# Substitutions in a minibinder against a bacterial DUF4864 domain-containing protein

The target is a DUF4864 domain-containing protein from bacteria.

Target sequence: MNSPDQTQNSPAESASPNPKLKPDEVIGLQLEALQKNDIPAPNSGIRTAFRFASPENRAATGPIERFIQLVKNPLYRPLLNHKSVKRAPIVVEDDVAQQRVTVTSADGEQIDYKFTMSKQNGGEYKDCWMTDGVERVSDEERQKELQRIASNNGHTAHQ

Starting binder sequence: MKILKADSFFYASPDAPVPVADNIDDFDEDEYLFSVEYEDDDGNIATVYFFVKDDKVYKYIKEQ

The predicted pose of the binder on its target:
């Protein structure tokens, strides 16, 4: 008679490294988790992002309490509880993937970030795509990249 | 410019519009957000450190 309760956990908040996840899927899970940073518990989104940090970067930016403070600084705070995100096509070359995303923050600011992912060659996370870095891209770098893409395509891609 | 190395999961472009520190004594080499080593357009190597003071982010540039 009872319908199952609606799940308390989204795939993003419970996600962990998995060889079957493609790099664009790993980025998407982190963005979804950061968008609902405090569900089901405080900083759940940041904790999800930390789970996908590559072992080398995790060692450099951990423990988790330091990582939380790093994400909450003014440069990266816009990722937390953002209104929306637009994702450029992911670029994958061998074991490295990069994707630019444009976040609209809770305050309505638009900020570009670039995720760099690598597929792990060994260890506990062999064959998992994990995050090596998230760069906040300057507005000048964003404009240069948009101009370069337009020149390569030979026409202006508006609409 | 070309980013050579970052010491953090999260970092920013060296040319991010973040003010350069007014007082070098505000920079603490033991307590900063992250650093990015980069090559500028002239081929010079430098490291930019980003740090927080009074909930604002500043940068300190150390050239090679």
């Amino acid at each position: 008679m009872n319908s199952p309760d609606q799940t308390q956990n989204s795939p993003a908040e419970s996600a962990s490294p998995n060889p079957k996840l493609k790099p664009d899927e790993v980025i998407g899970l982190q963005l979804e988790a950061l968008q609902k940073n405090d569900i089901p518990a405080p900083n759940s989104g940041i904790r999800t992002a930390f789970r996908f940090a590559s072992p080398e970067n995790r060692a450099a930016t951990g423990p988790i309490e330091r990582f939380i403070q790093l994400v909450k600084n003014p440069l990266y705070r816009p990722l937390l509880n953002h209104k929306s995100v637009k994702r450029a096509p992911i670029v994958v070359e061998d074991d490295v993937a990069q994707q630019r995303v444009t976040v609209t923050s809770a305050d309505g600011e638009q900020i570009d970030y670039k995720f760099t992912m690598s597929k792990q060659n060994g260890g506990e996370y062999k064959d998992c795509w994990m995050t090596d870095g998230v760069e906040r891209v300057s507005d000048e770098e964003r404009q240069k990249e948009l101009q370069r893409i337009a020149s390569n395509n030979g026409h202006t891609a508006h609409q | 410019m070309k980013i050579l190395k970052a010491d953090s999961f999260f970092y920013a472009s060296p040319d991010a519009p973040v003010p350069v520190a007014d007082n070098i004594d505000d920079f603490d080499e033991d307590e900063y957000l992250f650093s990015v080593e980069y090559e500028d357009d002239d081929g010079n190597i430098a490291t930019v450190y980003f740090f927080v003071k009074d909930d604002k982010v500043y940068k300190y540039i150390k050239e090679q």

All structures and outcomes described here are computed predictions, not experimental measurements.

Trial 1. L33H replaces a leucine in the binder's third strand that rests against target Leu70 and Asn73. The predicted effect on binding is a probable impairment, and the starting design remains the current lead. The variant cannot be placed reliably on the target, so its contacts are unknown. A polar imidazole may be a poorer partner for target Leu70 than an aliphatic side chain.

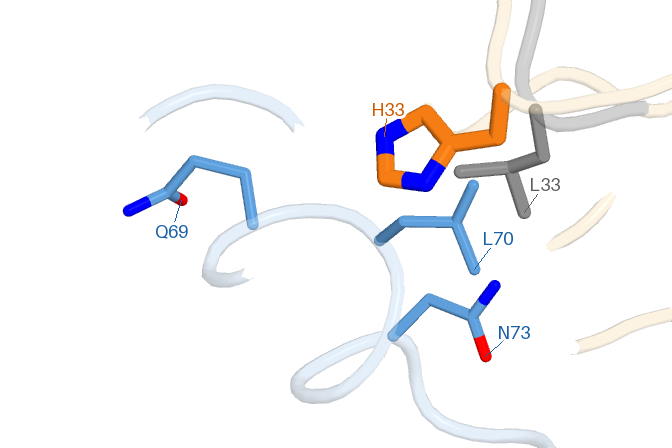
L33H beside target Gln69, Leu70 and Asn73, with the old side chain in gray, the new one in orange and target residues in blue. Throughout, dashed lines are the polar contacts of just the one model drawn; a bond that most other predictions lack is treated as absent in the text.

Trial 2. V57I adds a carbon to a valine in the binder's fifth strand that contacts target Pro74 and Leu75. Variant V57I is predicted to be affinity-lowering and is set aside. No dependable complex emerges for it. Since both residues are hydrophobic and β-branched, limited room is a plausible cause.

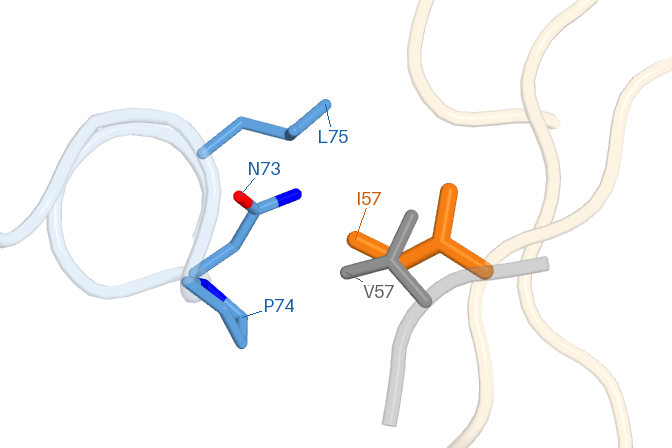
V57I with target Asn73, Pro74 and Leu75.

Trial 3. F10S changes a phenylalanine in the binder's second strand that sits among target Phe67, Leu70, Val71, Tyr76 and Val134. Against the target, the F10S variant is expected to perform worse than the current lead, and Phe10 stays. The variant's binding mode is uncertain, but a small, polar serine probably cannot cover this hydrophobic patch.

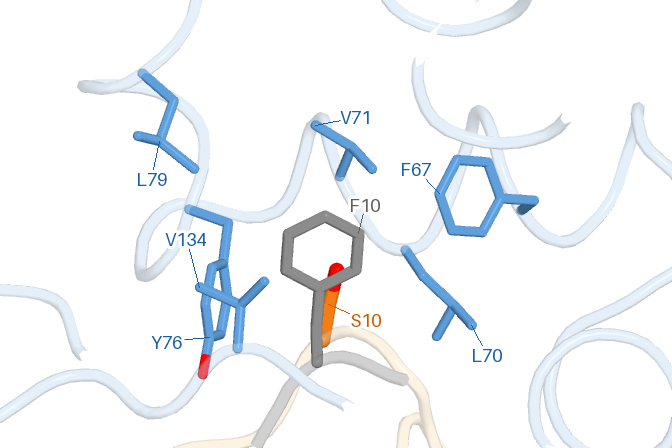
F10S among target Phe67, Leu70, Val71, Tyr76, Leu79 and Val134.

Trial 4. F50I exchanges a phenylalanine in the binder's fourth strand that lies against target Leu75. Modelling indicates a probable impairment, and the substitution is dropped. The predicted complex is too uncertain to assign contacts to Ile50. The shorter side chain may fail to reach the leucine that the ring touches.

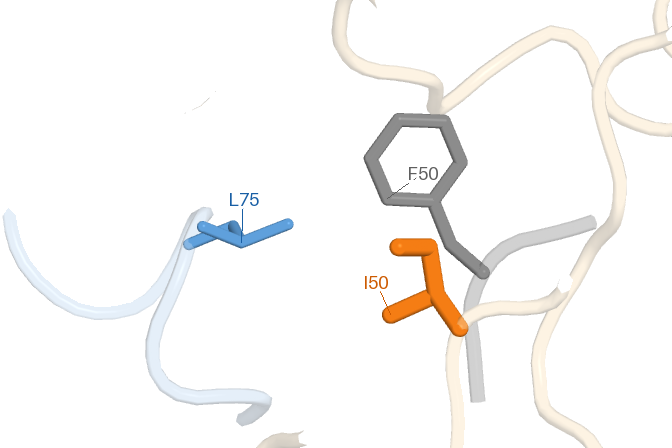
F50I opposite target Leu75.

Trial 5. A16V enlarges a binder loop alanine that only grazes target Ser138. Variant A16V is predicted to be strongly affinity-enhancing and becomes the current lead. Val16 brushes target Arg136, Val137 and Ser138, contacts too light to explain so large a gain. The branched side chain may fill space at the rim of the interface or steady the loop.

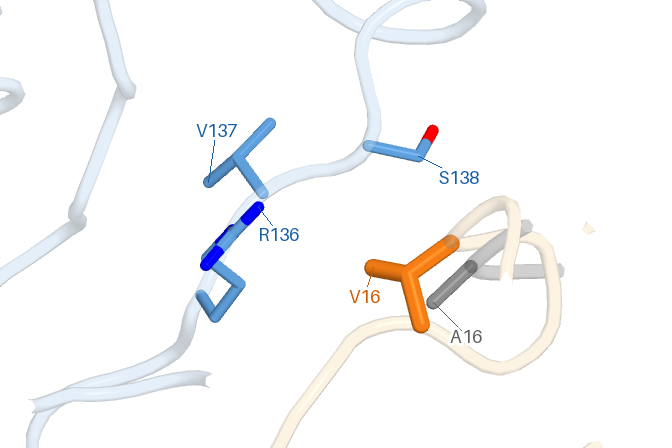
A16V alongside target Arg136, Val137 and Ser138.

Trial 6. Y11R replaces a tyrosine in the binder's second strand that lies over target Gly133 and Glu135. Its backbone forms hydrogen bonds with target Tyr76 and the main chain of Val134 and Arg136. The Y11R variant is computed to perform worse than the current lead and is not kept. Arg11 preserves these bonds and the Glu135 contact but leaves Gly133. Nearby, binder Phe10 trades target Val134 for Leu70, and binder Ser13 gains hydrogen bonds to target Glu135 and the Ser138 backbone. The packing of the flat ring appears to be worth more than these new bonds or a positive charge beside Glu135.

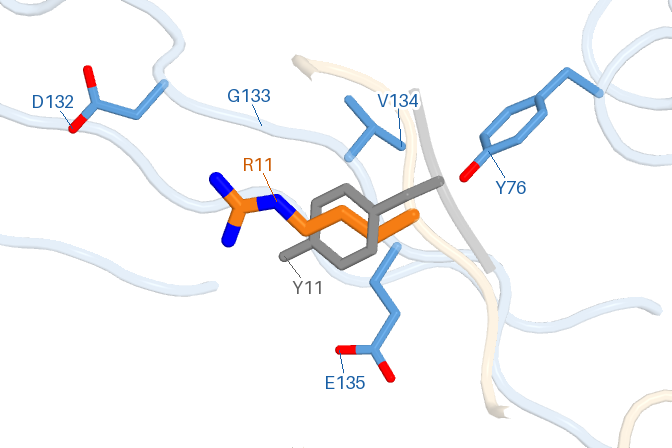
Y11R with target Tyr76, Asp132, Gly133, Val134 and Glu135.

Trial 7. F9M alters the binder loop residue just before the second strand. Phe9 contacts target Ala53, Asn57, Thr61, Phe67, Thr131 and Val134, and its backbone forms hydrogen bonds with Asn57, Thr61 and the Val134 main chain. The prediction for F9M is a probable improvement, and it joins A16V in the current lead. Met9 retains the packing against Ala53, Thr61, Phe67 and Thr131 and the bonds to Thr61 and Val134. Binder Phe10 gains contact with target Leu70, while binder Phe34 eases away from target Tyr76. Methionine gains no new partners, so the benefit may come from a flexible hydrophobic chain fitting the site more easily than a rigid ring.

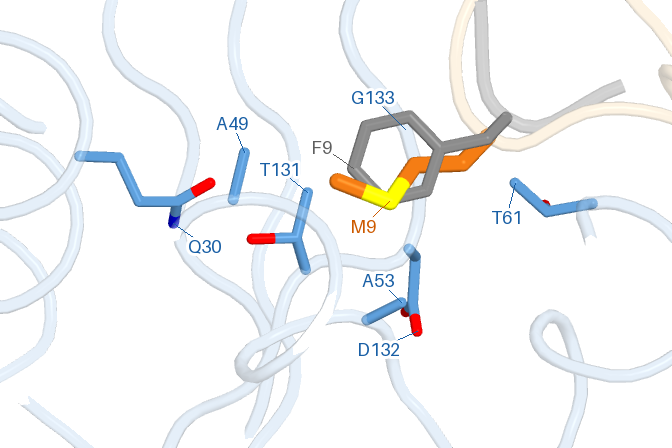
F9M with target residues including Ala53, Thr61, Thr131, Asp132 and Gly133.

Trial 8. S13D changes a binder loop serine whose backbone pairs with that of target Arg136. Variant S13D is modelled as affinity-lowering, so Ser13 is retained. Asp13 keeps the pairing, contacts target Glu135, Val137 and Ser138, and forms a hydrogen bond with the Ser138 backbone; binder Phe34 also meets target Leu70. However, the new carboxylate lies close to that of Glu135, and repulsion between them probably outweighs the added contacts.

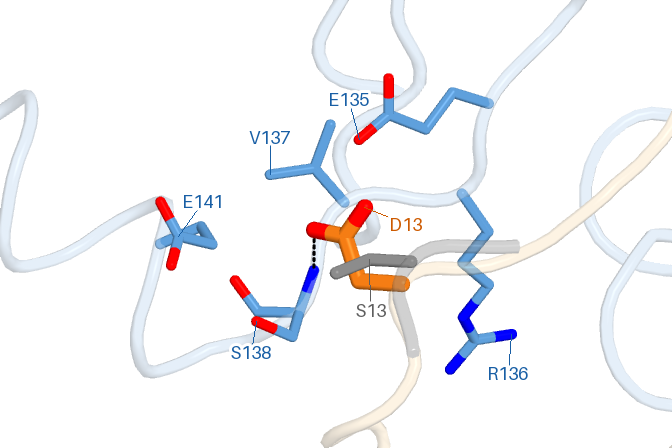
S13D near target Glu135, Arg136, Val137, Ser138 and Glu141.

Trial 9. F34Y adds a hydroxyl to a ring in the binder's third strand that skims target Leu70, Leu75 and Tyr76. Against the target, the F34Y variant is predicted to perform far worse than the current lead and is discarded. Tyr34 makes only faint contact with the same residues and with target Asn73. Binder Leu33 gains packing against target Leu70 as binder Phe10 loses it, and binder Ala12 loses its contact with target Arg136. The hydroxyl may be costly to accommodate in these largely nonpolar surroundings, although the contacts do not fully account for the size of the loss.

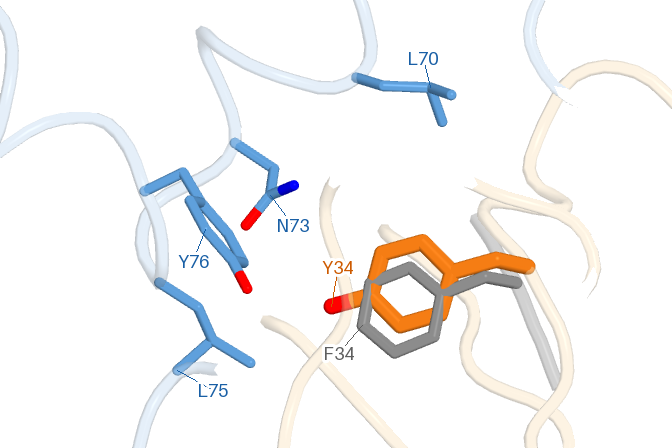
F34Y facing target Leu70, Asn73, Leu75 and Tyr76.

Trial 10. V16I lengthens the binder loop valine, which in the current lead rests against target Ser138. The computed result is probably no real change, and Val16 stays. Ile16 reaches target Arg136 as well as Ser138. Valine seems already to supply whatever a β-branched side chain offers here.

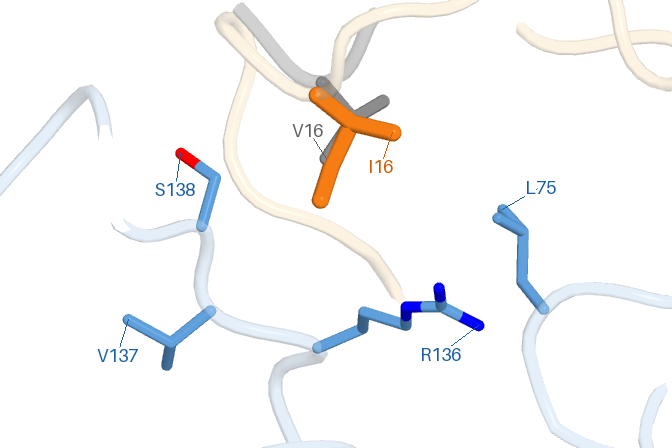
V16I with target Leu75, Arg136, Val137 and Ser138.

Trial 11. F50P puts proline in place of the binder's fourth-strand phenylalanine, which contacts target Leu75. Variant F50P is predicted to be strongly affinity-lowering and is not carried forward. No trustworthy bound arrangement is obtained. Proline lacks both the aromatic ring and a backbone amide hydrogen, so it may disturb the binder's sheet as well as give up the Leu75 contact.

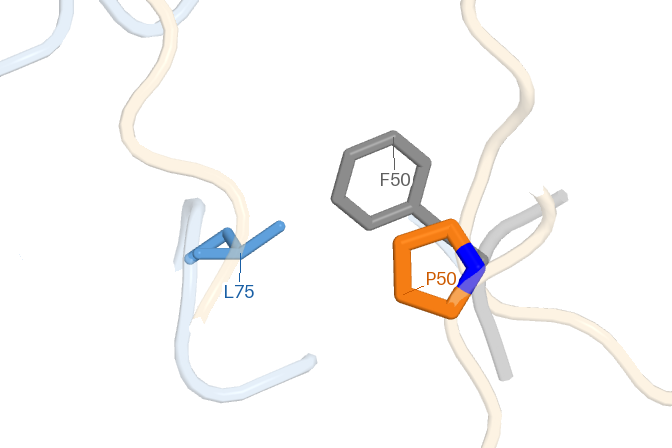
F50P laid onto the earlier design's pose, next to target Leu75.

Trial 12. F10I replaces the binder's second-strand phenylalanine, now surrounded by target Phe67, Leu70, Val71, Tyr76, Leu79 and Val134. The F10I variant is expected to perform better than the current lead and succeeds it, retaining F9M/A16V. Ile10 keeps all these partners except Leu79. Binder Tyr11, Leu33 and Phe34 gain packing against target Val134, Leu70 and Tyr76, respectively. Hydrogen bonds are lost between binder Asp15 and target Ser138, and between the binder Leu33 backbone and target Arg66. A compact, strand-favoring isoleucine may cover the patch while letting its neighbors settle closer.

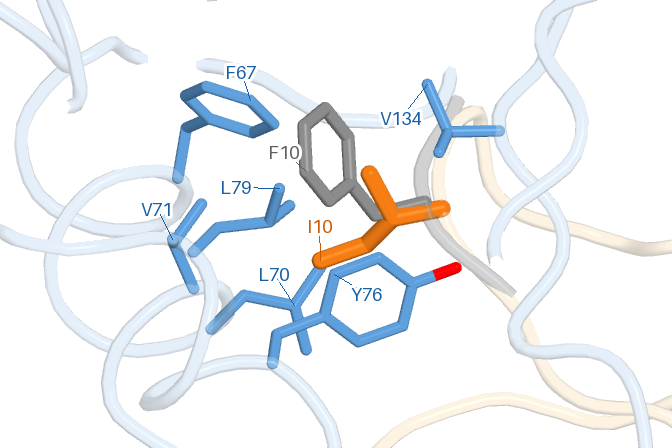
F10I among target Phe67, Leu70, Val71, Tyr76, Leu79 and Val134.

Trial 13. I10L moves the branch point of the same binder side chain, which contacts target Phe67, Leu70, Val71, Tyr76 and Val134. Modelling points to a probable large impairment, and Ile10 is kept. Leu10 touches the same residues, and the only contact lost is the packing of binder Tyr11 against target Val134, which hardly explains so large an effect. Side-chain shape, and perhaps the greater strand preference of isoleucine, appear to matter beyond hydrophobicity alone.

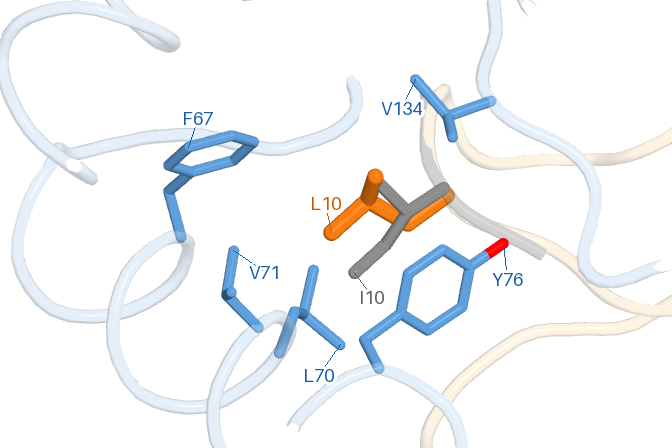
I10L with target Phe67, Leu70, Val71, Tyr76 and Val134.

Trial 14. M1Y changes the binder's N-terminal methionine, which makes only glancing contact with target Glu141. Variant M1Y is computed to be strongly affinity-lowering, and Met1 remains. The variant has no reliable placement on the target, and the marginal contact of Met1 leaves the result unexplained.

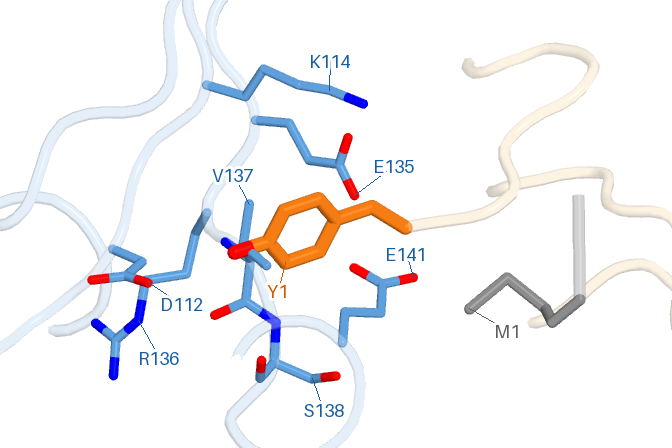
M1Y laid onto the earlier design's pose, near target Asp112, Lys114, Glu135 to Ser138, and Glu141.

Trial 15. F50L puts leucine in the binder's fourth strand, where Phe50 leans on target Leu75. Against the target, the F50L variant is predicted to perform far worse than the current lead and is dropped. Leu50 scarcely reaches Leu75, which binder Val16 now contacts. Binder Ile10 and Tyr11 both lose packing against target Val134, as does binder Ala12 against target Arg136. Together with F50I and F50P, this suggests that the ring provides both the reach to Leu75 and support for the rest of the interface.

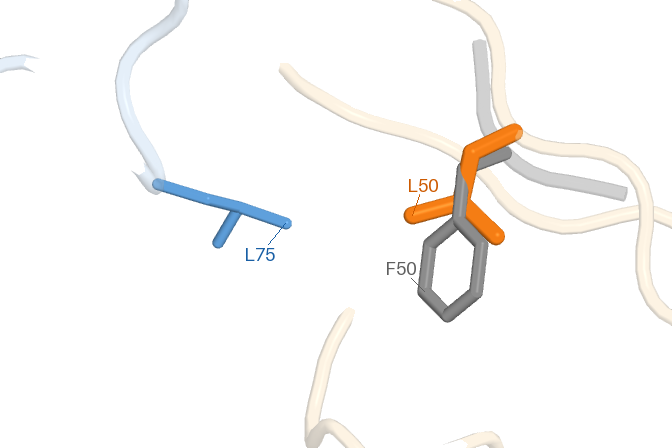
F50L opposite target Leu75.

Trial 16. I3L exchanges an isoleucine in the binder's first strand that rests against target Glu135. Predicted binding is probably about the same, and the current lead is unchanged. Leu3 only brushes Glu135, and binder Val16 and Phe50 lose their packing against target Ser138 and Leu75, respectively. The contacts do not explain why this carries no clear cost; the underlying shifts may be small.

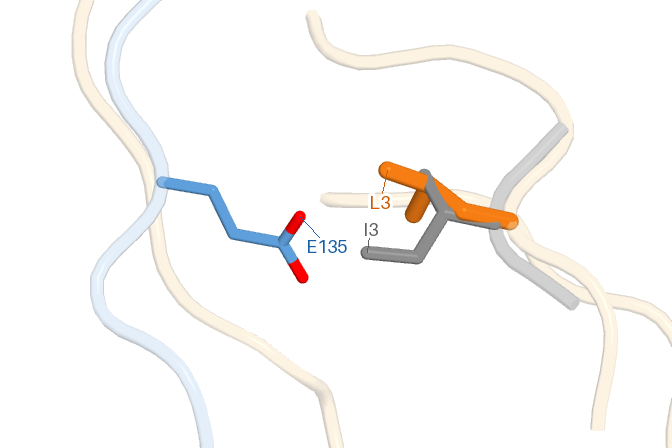
I3L beside target Glu135.

The best design overall is F9M/F10I/A16V, reached in trial 12, which is predicted to bind far better than the starting design and gives a confidently modelled interface.

Final binder sequence: MKILKADSMIYASPDVPVPVADNIDDFDEDEYLFSVEYEDDDGNIATVYFFVKDDKVYKYIKEQ

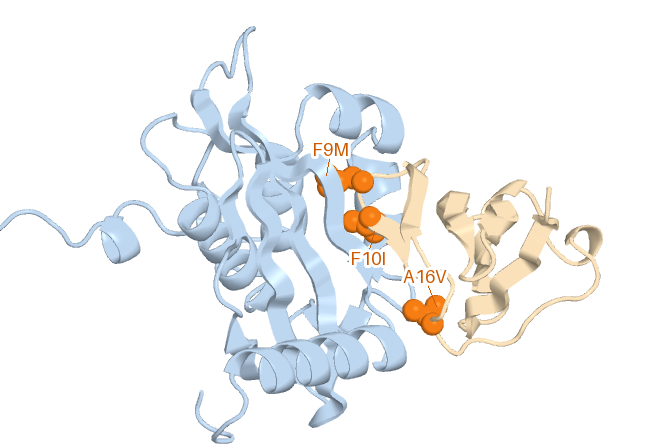
The whole final complex, with the target in pale blue, the binder in pale orange and the F9M/F10I/A16V side chains as orange spheres.

The predictions favor a binder that pairs its backbone with the target strand at Val134 and Arg136, here through binder Met9, Tyr11 and Ser13, and covers the neighboring hydrophobic surface with well-fitted side chains. Binder position 10 does best with isoleucine against target Phe67, Leu70, Val71, Tyr76 and Val134. Position 9 prefers flexible methionine to phenylalanine beside target Ala53, Thr61 and Thr131, and position 11 prefers tyrosine to arginine over target Glu135. Position 16, near target Ser138, favors valine over alanine by a wide margin and accepts isoleucine equally well. Around target Leu70 and Asn73 to Tyr76, the preferred binder residues among those tried are Leu33, Phe34, Phe50 and Val57, while position 3 tolerates either isoleucine or leucine. Binder Asp55 forms a modelled salt bridge with target Arg77, although no trial tests its value.

The predictions disfavor the polar replacements tried at binder positions 10, 33 and 34, a negative charge at position 13 beside target Glu135, loss of the ring at position 50, and tyrosine at position 1. Even substitutions as conservative as I10L and V57I lower predicted affinity, so this target appears to reward side-chain shape more than added contacts.